A phenylalanine stands out from a strand of the target, a DUF5043 domain-containing protein, with other aromatic rings beside it and charged loops around it. Facing this surface is a 70-residue minibinder.

Target sequence: MKTIFTFLFLSLCCNCIHLTAQTNYYPETKTFHENGYTYQCDVNKASMVSLYNAECTYYKTEQIDMTTGKRYEFTPGKPPLAREPYTKPQCFAIVNKAFPPEIKARINGRELTIVLYIESATGKIADVVFNFTTGKLAEIYTQVPVSVYREIEVELKKNVRFTPSAVGKKLNYIFMFWTQDPNVTIKSTPLTPGGQVDPDSTKDK

Starting binder: GKRYKLVDVDLSSLSEENREFYQQVRQLLAALPNARIRVDDDEFASVVDEEGNVLYKLPKEFVDKYVKEV

Predicted complex (target, then binder):
């Protein structure tokens, strides 16, 4: 009698721990209806997850040079954001702070992609999109609840301001992104002035 | 170094899924002119930065039809 009950309790505990440790929140395209916000998860045929606030403004719209009415084409040497020393460190710190310690311990150098859609007139963040694969290289990000990504969105929009360049002010919006292991932070130093531009500018320096 | 460009198309002629791929790849290539297209296997390809970080992943069939080397 006693041995049977002990075995049953141990079995239930093991099963609960096992199930919790294997949770994939983003197995397929779906909508998260949360208290106070709605998140969309799109999973493409290649198992790329795109996770974002359903109330986006610019995401999935064409980027236009408003002075010509034509699709924007990047010109080397004329970036749409001015160089600033502090916006990249702020972005990295926000992501680092939001990720749970138990998740960060398992990331092991794997990165997710964070995409910003920036208001061209003000430099304010309008939309935030998180991209990660469900494959073994980035599957850890599927084990992060949507509330963590929502916290990052809210903190980025609240605390980070970009400076649009003369080129950037001509666009309907400015597109910017980076990749990050959430364990990584960047110090605000004169040697690392970029946090306002794409990953190429932040990683080549 | 190799650079990549999308074939110029009428976006309204694309399926919703292919329109999304087109938009993502165009913005990534515009933001990173030195980004590469890596064929991962028979079914999939990746847009990668110069360090090999995966920025986006999509069907190889799309890349074969709409992405060209310049």
């Amino acid at each position: 009698m006693k041995t049977i009950f002990t075995f049953l309790f141990l079995s239930l505990c093991c099963n609960c721990i096992h199930l919790t440790a294997q949770t994939n929140y983003y197995p397929e395209t779906k909508t998260f209806h949360e208290n106070g916000y709605t998140y969309q998860c799109d999973v493409n045929k290649a198992s790329m997850v795109s996770l974002y606030n359903a109330e986006c403004t610019y995401y999935k719209t064409e980027q236009i040079d408003m002075t010509t009415g034509k699709r924007y084409e990047f010109t080397p040497g004329k970036p749409p954001l001015a160089r600033e020393p502090y916006t990249k460190p702020q972005c990295f710190a926000i992501v680092n702070k939001a990720f749970p310690p138990e998740i960060k311990a398992r990331i092991n150098g794997r990165e997710l992609t964070i995409v910003l859609y920036i208001e061209s007139a003000t430099g304010k963040i309008a939309d935030v999109v998180f991209n990660f694969t469900t494959g073994k290289l980035a599957e850890i990000y599927t084990q992060v609840p949507v509330s963590v990504y929502r916290e990052i969105e809210v903190e980025l929009k609240k605390n980070v301001r970009f400076t649009p360049s003369a080129v950037g002010k001509k666009l309907n919006y400015i597109f910017m992104f980076w990749t990050q292991d959430p364990n990584v932070t960047i110090k605000s130093t004169p040697l690392t002035p970029g946090g306002q531009v794409d990953p190429d500018s932040t990683k080549d320096k | 170094g190799k650079r990549y460009k999308l074939v110029d198309v009428d976006l309204s002629s694309l399926s919703e899924e292919n329109r999304e791929f087109y938009q993502q790849v165009r913005q990534l290539l515009a933001a990173l002119p030195n980004a590469r297209i890596r064929v991962d296997d028979d079914e999939f390809a990746s847009v990668v930065d110069e360090e090999g970080n995966v920025l986006y992943k999509l069907p190889k069939e799309f890349v074969d039809k709409y992405v060209k080397e310049v």

That phenylalanine is the target's Phe177, and the starting binder meets the site with its first helix, its third and fourth strands and several loops. All structures and outcomes here are computed predictions, with nothing measured in a laboratory. Each variant is made from the best design so far, the incumbent, and compared with it.

Q: The binder's Gln27, in helix 1, hydrogen-bonds to the target's Tyr117 and Tyr173 and rests against Phe175. Is Q27R a good idea or a bad idea for binding?

A: A bad idea; predicted binding drops. The variant has no reliable placement on the target. Arginine is longer and charged, and probably fits poorly among these rings.

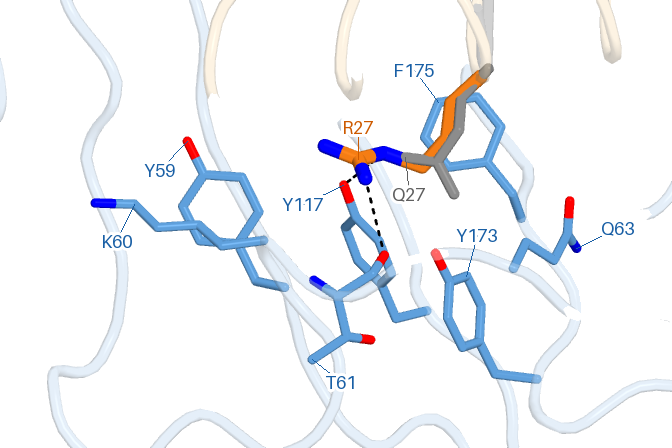
Q27R is shown with the old side chain in gray, the new one in orange and target residues, including Tyr117, Tyr173 and Phe175, in blue. These views use one predicted model apiece and draw its polar contacts as dashes; the description keeps to bonds found in a majority of the models.

Q: The binder's Glu51 sits in a loop and makes no lasting contact with the target. Does E51M damage binding?

A: It does; modelled binding suffers, and the arrangement of the complex becomes uncertain. The contacts do not explain why.

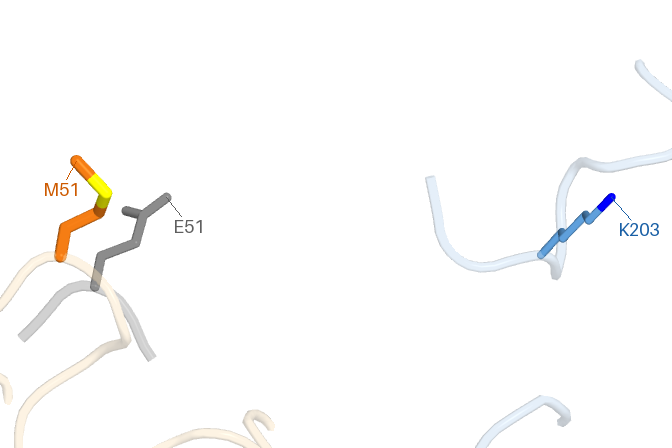
E51M is shown with the target's Lys203.

Q: Asp49, in the same binder loop, also lacks a steady partner on the target. What does D49Y do to engagement?

A: Weaker engagement is predicted, with no convincing bound structure. Aspartate often stabilizes turns, so the cost may lie in the binder's own fold.

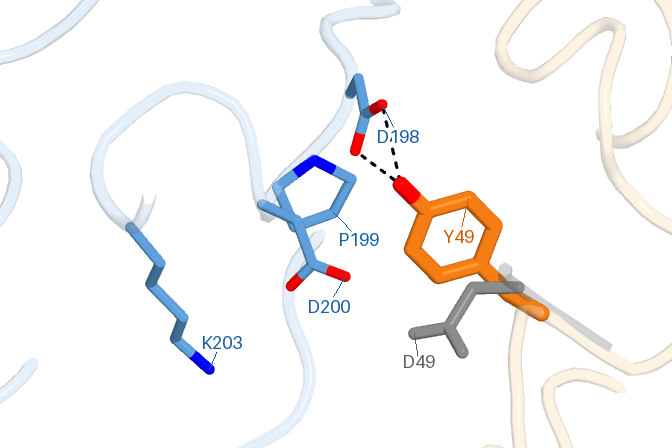
D49Y is shown with the target's Asp198, Pro199, Asp200 and Lys203.

Q: The binder's Leu28, in helix 1, leans on the target's Phe177. Does binding rise after L28M?

A: No, it is predicted to fall, and the binder finds no dependable position. Methionine is still hydrophobic, but its flexible chain may support the ring less firmly.

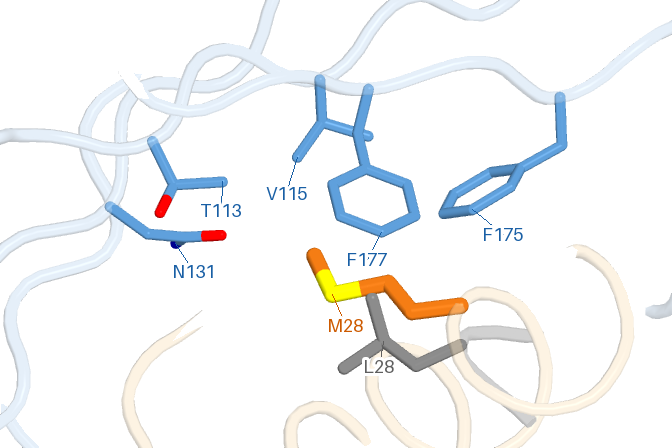
L28M is shown with the target's Val115, Phe175 and Phe177.

Q: The binder's Phe44, on strand 3, lies against the target's Lys45 and Ala46. Is F44L a good move or a bad one?

A: Neither, really. Computed binding holds about steady, and the starting design remains the incumbent. Leu44 touches Ala46 but not Lys45, and the binder's Lys57 loses its own contact with Ala46. A branched hydrophobic side chain seems an adequate substitute for the ring.

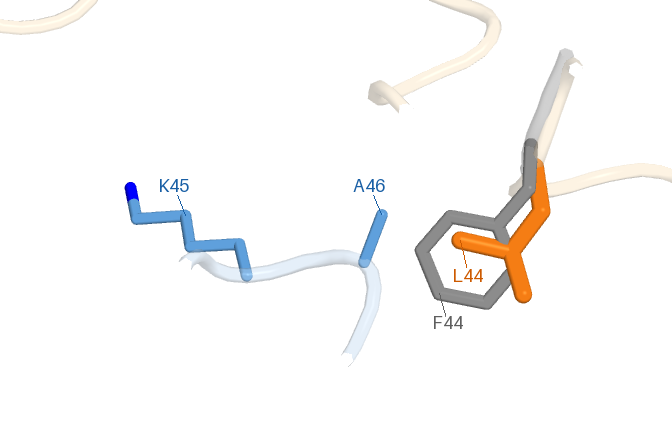
F44L is shown with the target's Lys45 and Ala46.

Q: The binder's Phe21, in helix 1, touches the target's Asn44. Does F21Y harm binding?

A: It doesn't; predicted binding improves, and this variant becomes the incumbent. Tyr21 still touches Asn44, while the binder's Arg26 gains a hydrogen bond to the backbone of the target's Tyr72. The hydroxyl may suit these polar surroundings while the ring preserves the packing, though no new contact at position 21 accounts for the gain.

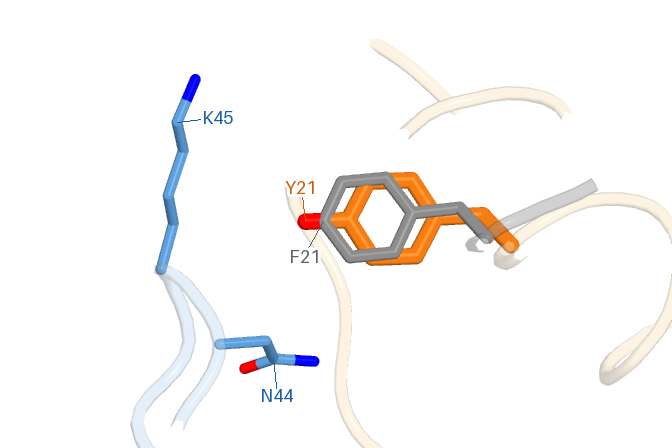
F21Y is shown with the target's Asn44 and Lys45.

Q: The binder's Leu55, on strand 4, sits against the target's Phe177. What follows for engagement from L55Q?

A: Engagement is expected to weaken. Gln55 still reaches Phe177, but the binder's Arg26 loses its hydrogen bond to the target's Tyr72 and a salt bridge with Glu73. A polar amide is probably a poorer partner for the ring than leucine.

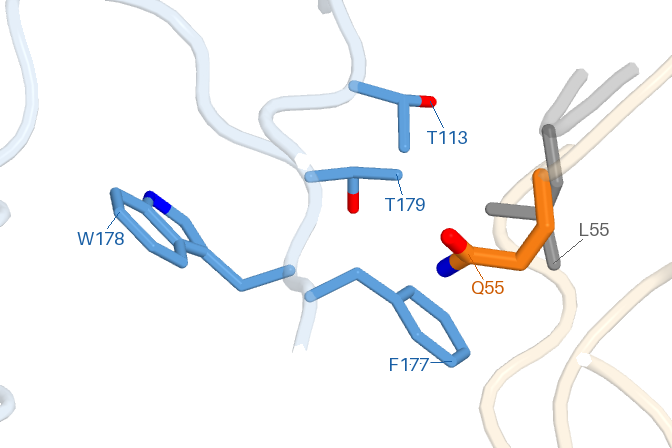
L55Q is shown with the target's Thr113, Phe177, Trp178 and Thr179.

Q: In the incumbent, the binder's Gln27 rests on the target's Phe175. Does Q27F raise binding?

A: No, modelled binding stays roughly flat, and glutamine is kept. Phe27 touches the target's Gln63, Tyr173 and Phe175, while the backbone of the binder's Val54 loses a hydrogen bond to the target's Thr113. This spot seems to accept a neutral ring, with the added packing perhaps offset by that loss.

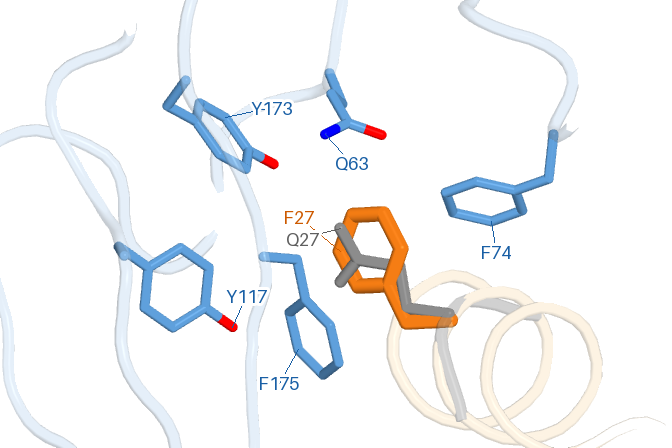
Q27F is shown with the target's Gln63, Tyr173 and Phe175.

Q: The binder's Leu32, in the loop after helix 1, also meets the target's Phe177. Is L32V a good idea or a bad one?

A: A bad one; predicted affinity drops. Val32 keeps the contact, but the binder's Val54 loses its backbone hydrogen bond to the target's Thr113. The shorter side chain may reach the ring only by shifting the binder.

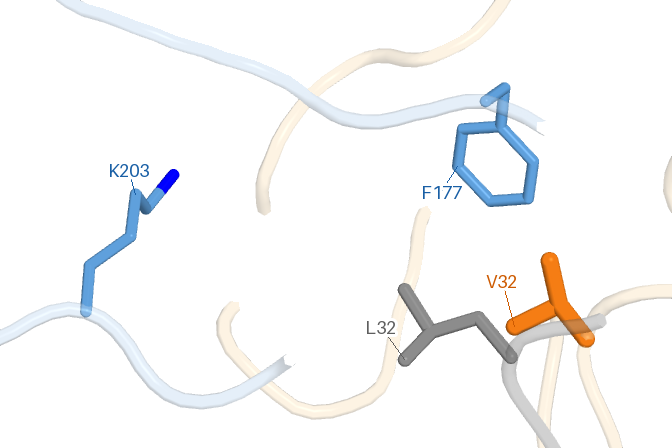
L32V is shown with the target's Phe177 and Lys203.

Q: The binder's Leu28 offers the target's Phe177 a hydrocarbon surface. Does L28D damage binding?

A: It does; computed binding suffers badly, and no trustworthy complex emerges. Burying a carboxylate against a phenyl ring would strip away its water without supplying a compensating partner, which likely explains the loss.

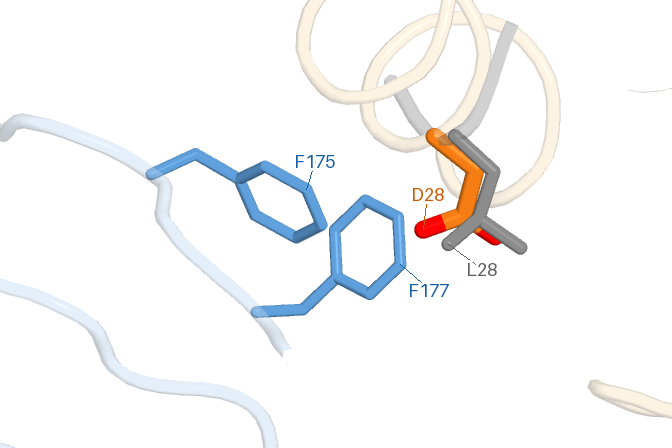
L28D is shown laid onto the earlier design's pose, with the target's Phe175 and Phe177.

Q: The binder's Lys57, on strand 4, lies along the target's Ala46 and Met48, and its backbone hydrogen-bonds to Asn44. How does K57Y affect engagement?

A: Far weaker engagement is predicted, and the binder's position is unresolved. A broad, rigid ring may not fit where the slender lysine runs, and could pull the backbone away from Asn44.

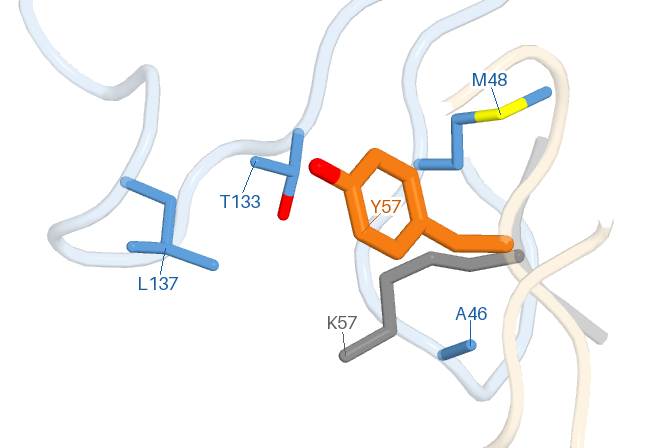
K57Y is shown with the target's Ala46, Met48, Thr133 and Leu137.

Q: The binder's Leu55 contacts the target's Phe177. Does binding rise with L55W?

A: No, predicted binding falls steeply, with no reliable docking. Tryptophan is probably too bulky. Taken with the glutamine variant, this suggests that position 55 needs both a nonpolar surface and moderate size.

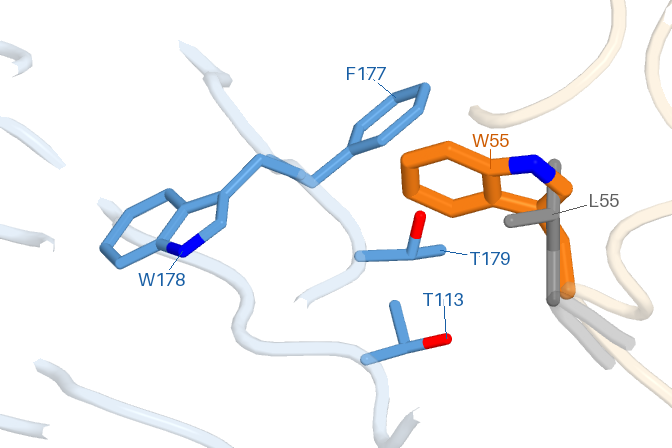
L55W is shown with the target's Thr113, Phe177, Trp178 and Thr179.

Q: Back in helix 1, the binder's Leu28 touches the target's Phe177. Is L28F good or bad for binding?

A: Very good; predicted affinity rises sharply, and F21Y+L28F becomes the incumbent. Phe28 spreads across the target's Thr113, Val115, Phe175 and Phe177. The binder's Pro33 also gains contact with the target's Phe74, and the binder's Asn53 a hydrogen bond to the target's Thr179. The flat, rigid ring seems to fill a hydrophobic patch that leucine covers only partly.

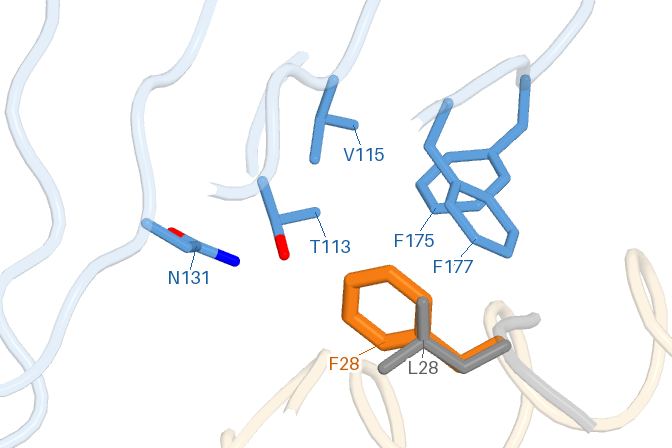
L28F is shown with the target's Thr113, Val115, Phe175 and Phe177.

Q: The binder's Phe44 rests on the target's Lys45 and Ala46. Does F44M hurt binding?

A: It does; modelled binding suffers greatly. Met44 touches the target's Leu137 instead. The binder's Ala31 loses the target's Phe175, and the binder's Asn53 loses both its hydrogen bond and its packing with the target's Thr179. Unlike a ring or a branched leucine, flexible methionine may let the binder slip out of position.

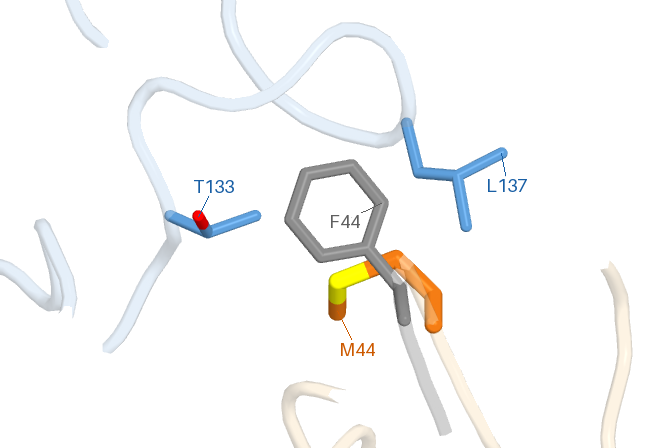
F44M is shown with the old binder laid onto the new pose, beside the target's Thr133 and Leu137.

Q: The binder's Arg3, on strand 1, has no persistent contact with the target. What is the consequence of R3K for engagement?

A: Essentially no change is predicted, so arginine stays. Lys3 finds no steady partner either, and a swap that preserves charge away from the interface presumably disturbs little.

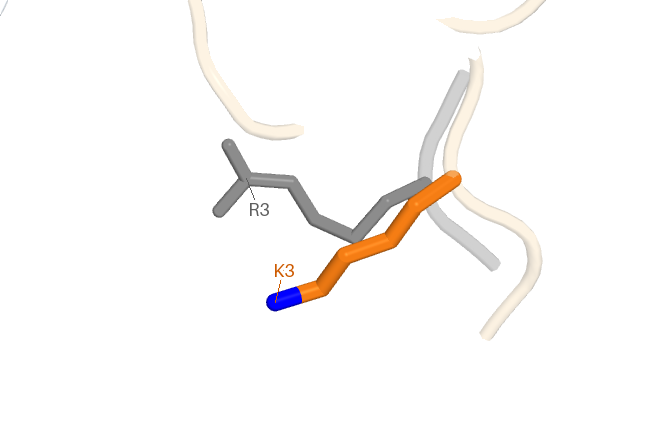
R3K is shown with no target residue near enough to draw.

Q: The binder's Gln23, in helix 1, only grazes the target's Lys60 and Glu62. Does binding rise after Q23I?

A: Yes, computed binding rises, and the edit joins the incumbent. Ile23 settles against the target's Thr61 and Glu62. The binder's Val9 gains a backbone hydrogen bond to the target's Arg71, and the binder's Glu20 now presses on the target's Lys60. Even polar residues offer carbon surfaces, and isoleucine probably fits these more snugly than glutamine does.

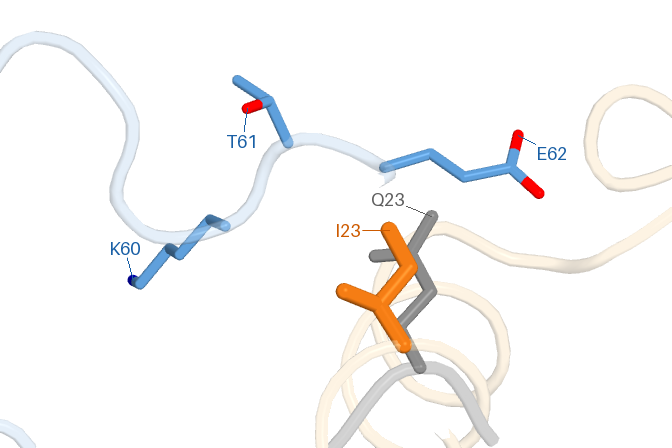
Q23I is shown with the target's Lys60, Thr61 and Glu62.

Q: The binder's Phe28 now covers the target's Val115, Phe175 and Phe177. Is F28V a good idea or a bad idea?

A: A bad idea; predicted binding drops a long way, and phenylalanine stays. Val28 reaches only Phe177. The binder's Leu11 parts from the target's Glu62 and Arg71, and the binder's Leu55 loses its backbone hydrogen bond to the target's Asn131. Valine likely leaves the patch underfilled, and it is also less suited to a helix.

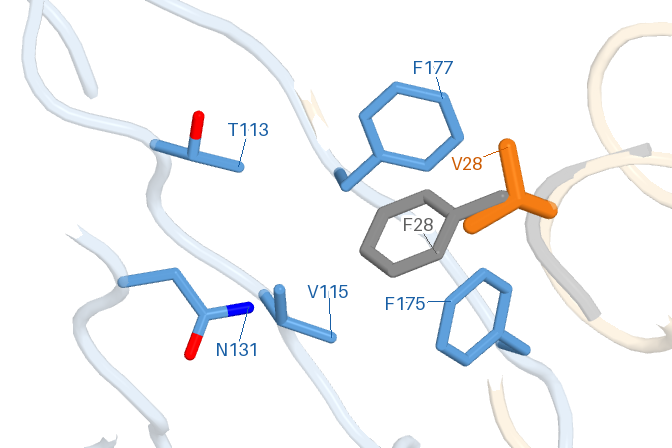
F28V is shown with the target's Val115, Asn131, Phe175 and Phe177.

The best design overall is F21Y+Q23I+L28F. It is predicted to bind far better than the start, and its interface is modelled with confidence.

Final binder: GKRYKLVDVDLSSLSEENREYYIQVRQFLAALPNARIRVDDDEFASVVDEEGNVLYKLPKEFVDKYVKEV

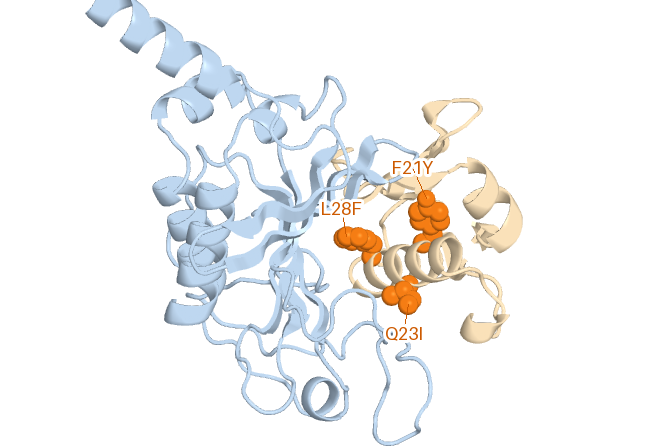
The final complex is shown with the target in pale blue, the binder in pale orange and the side chains that differ from the start as orange spheres.

So what does this target want from a binder? Above all, the predictions favor well-fitted hydrophobic cover for its Val115, Phe175 and Phe177: phenylalanine at binder position 28, supported at Phe177 by leucines at 32 and 55. Around that center, they favor tyrosine at 21 beside the target's Asn44, isoleucine at 23 against its Thr61 and Glu62, and a slender lysine at 57 along its Ala46 and Met48. Binder position 27 accepts glutamine or phenylalanine, and 44 accepts phenylalanine or leucine. In the final model, backbone hydrogen bonds from the binder's Val54, Leu55 and Lys57 and salt bridges to the target's charged loops add to this packing.

The predictions disfavor a charged, small or flexible side chain at binder position 28, a shorter one at 32, and a polar or oversized one at 55. They also argue against arginine at 27, methionine at 44 and tyrosine at 57. Finally, they favor keeping the binder's Asp49 and Glu51 over the more hydrophobic replacements tried, even though neither starts with a steady hold on the target.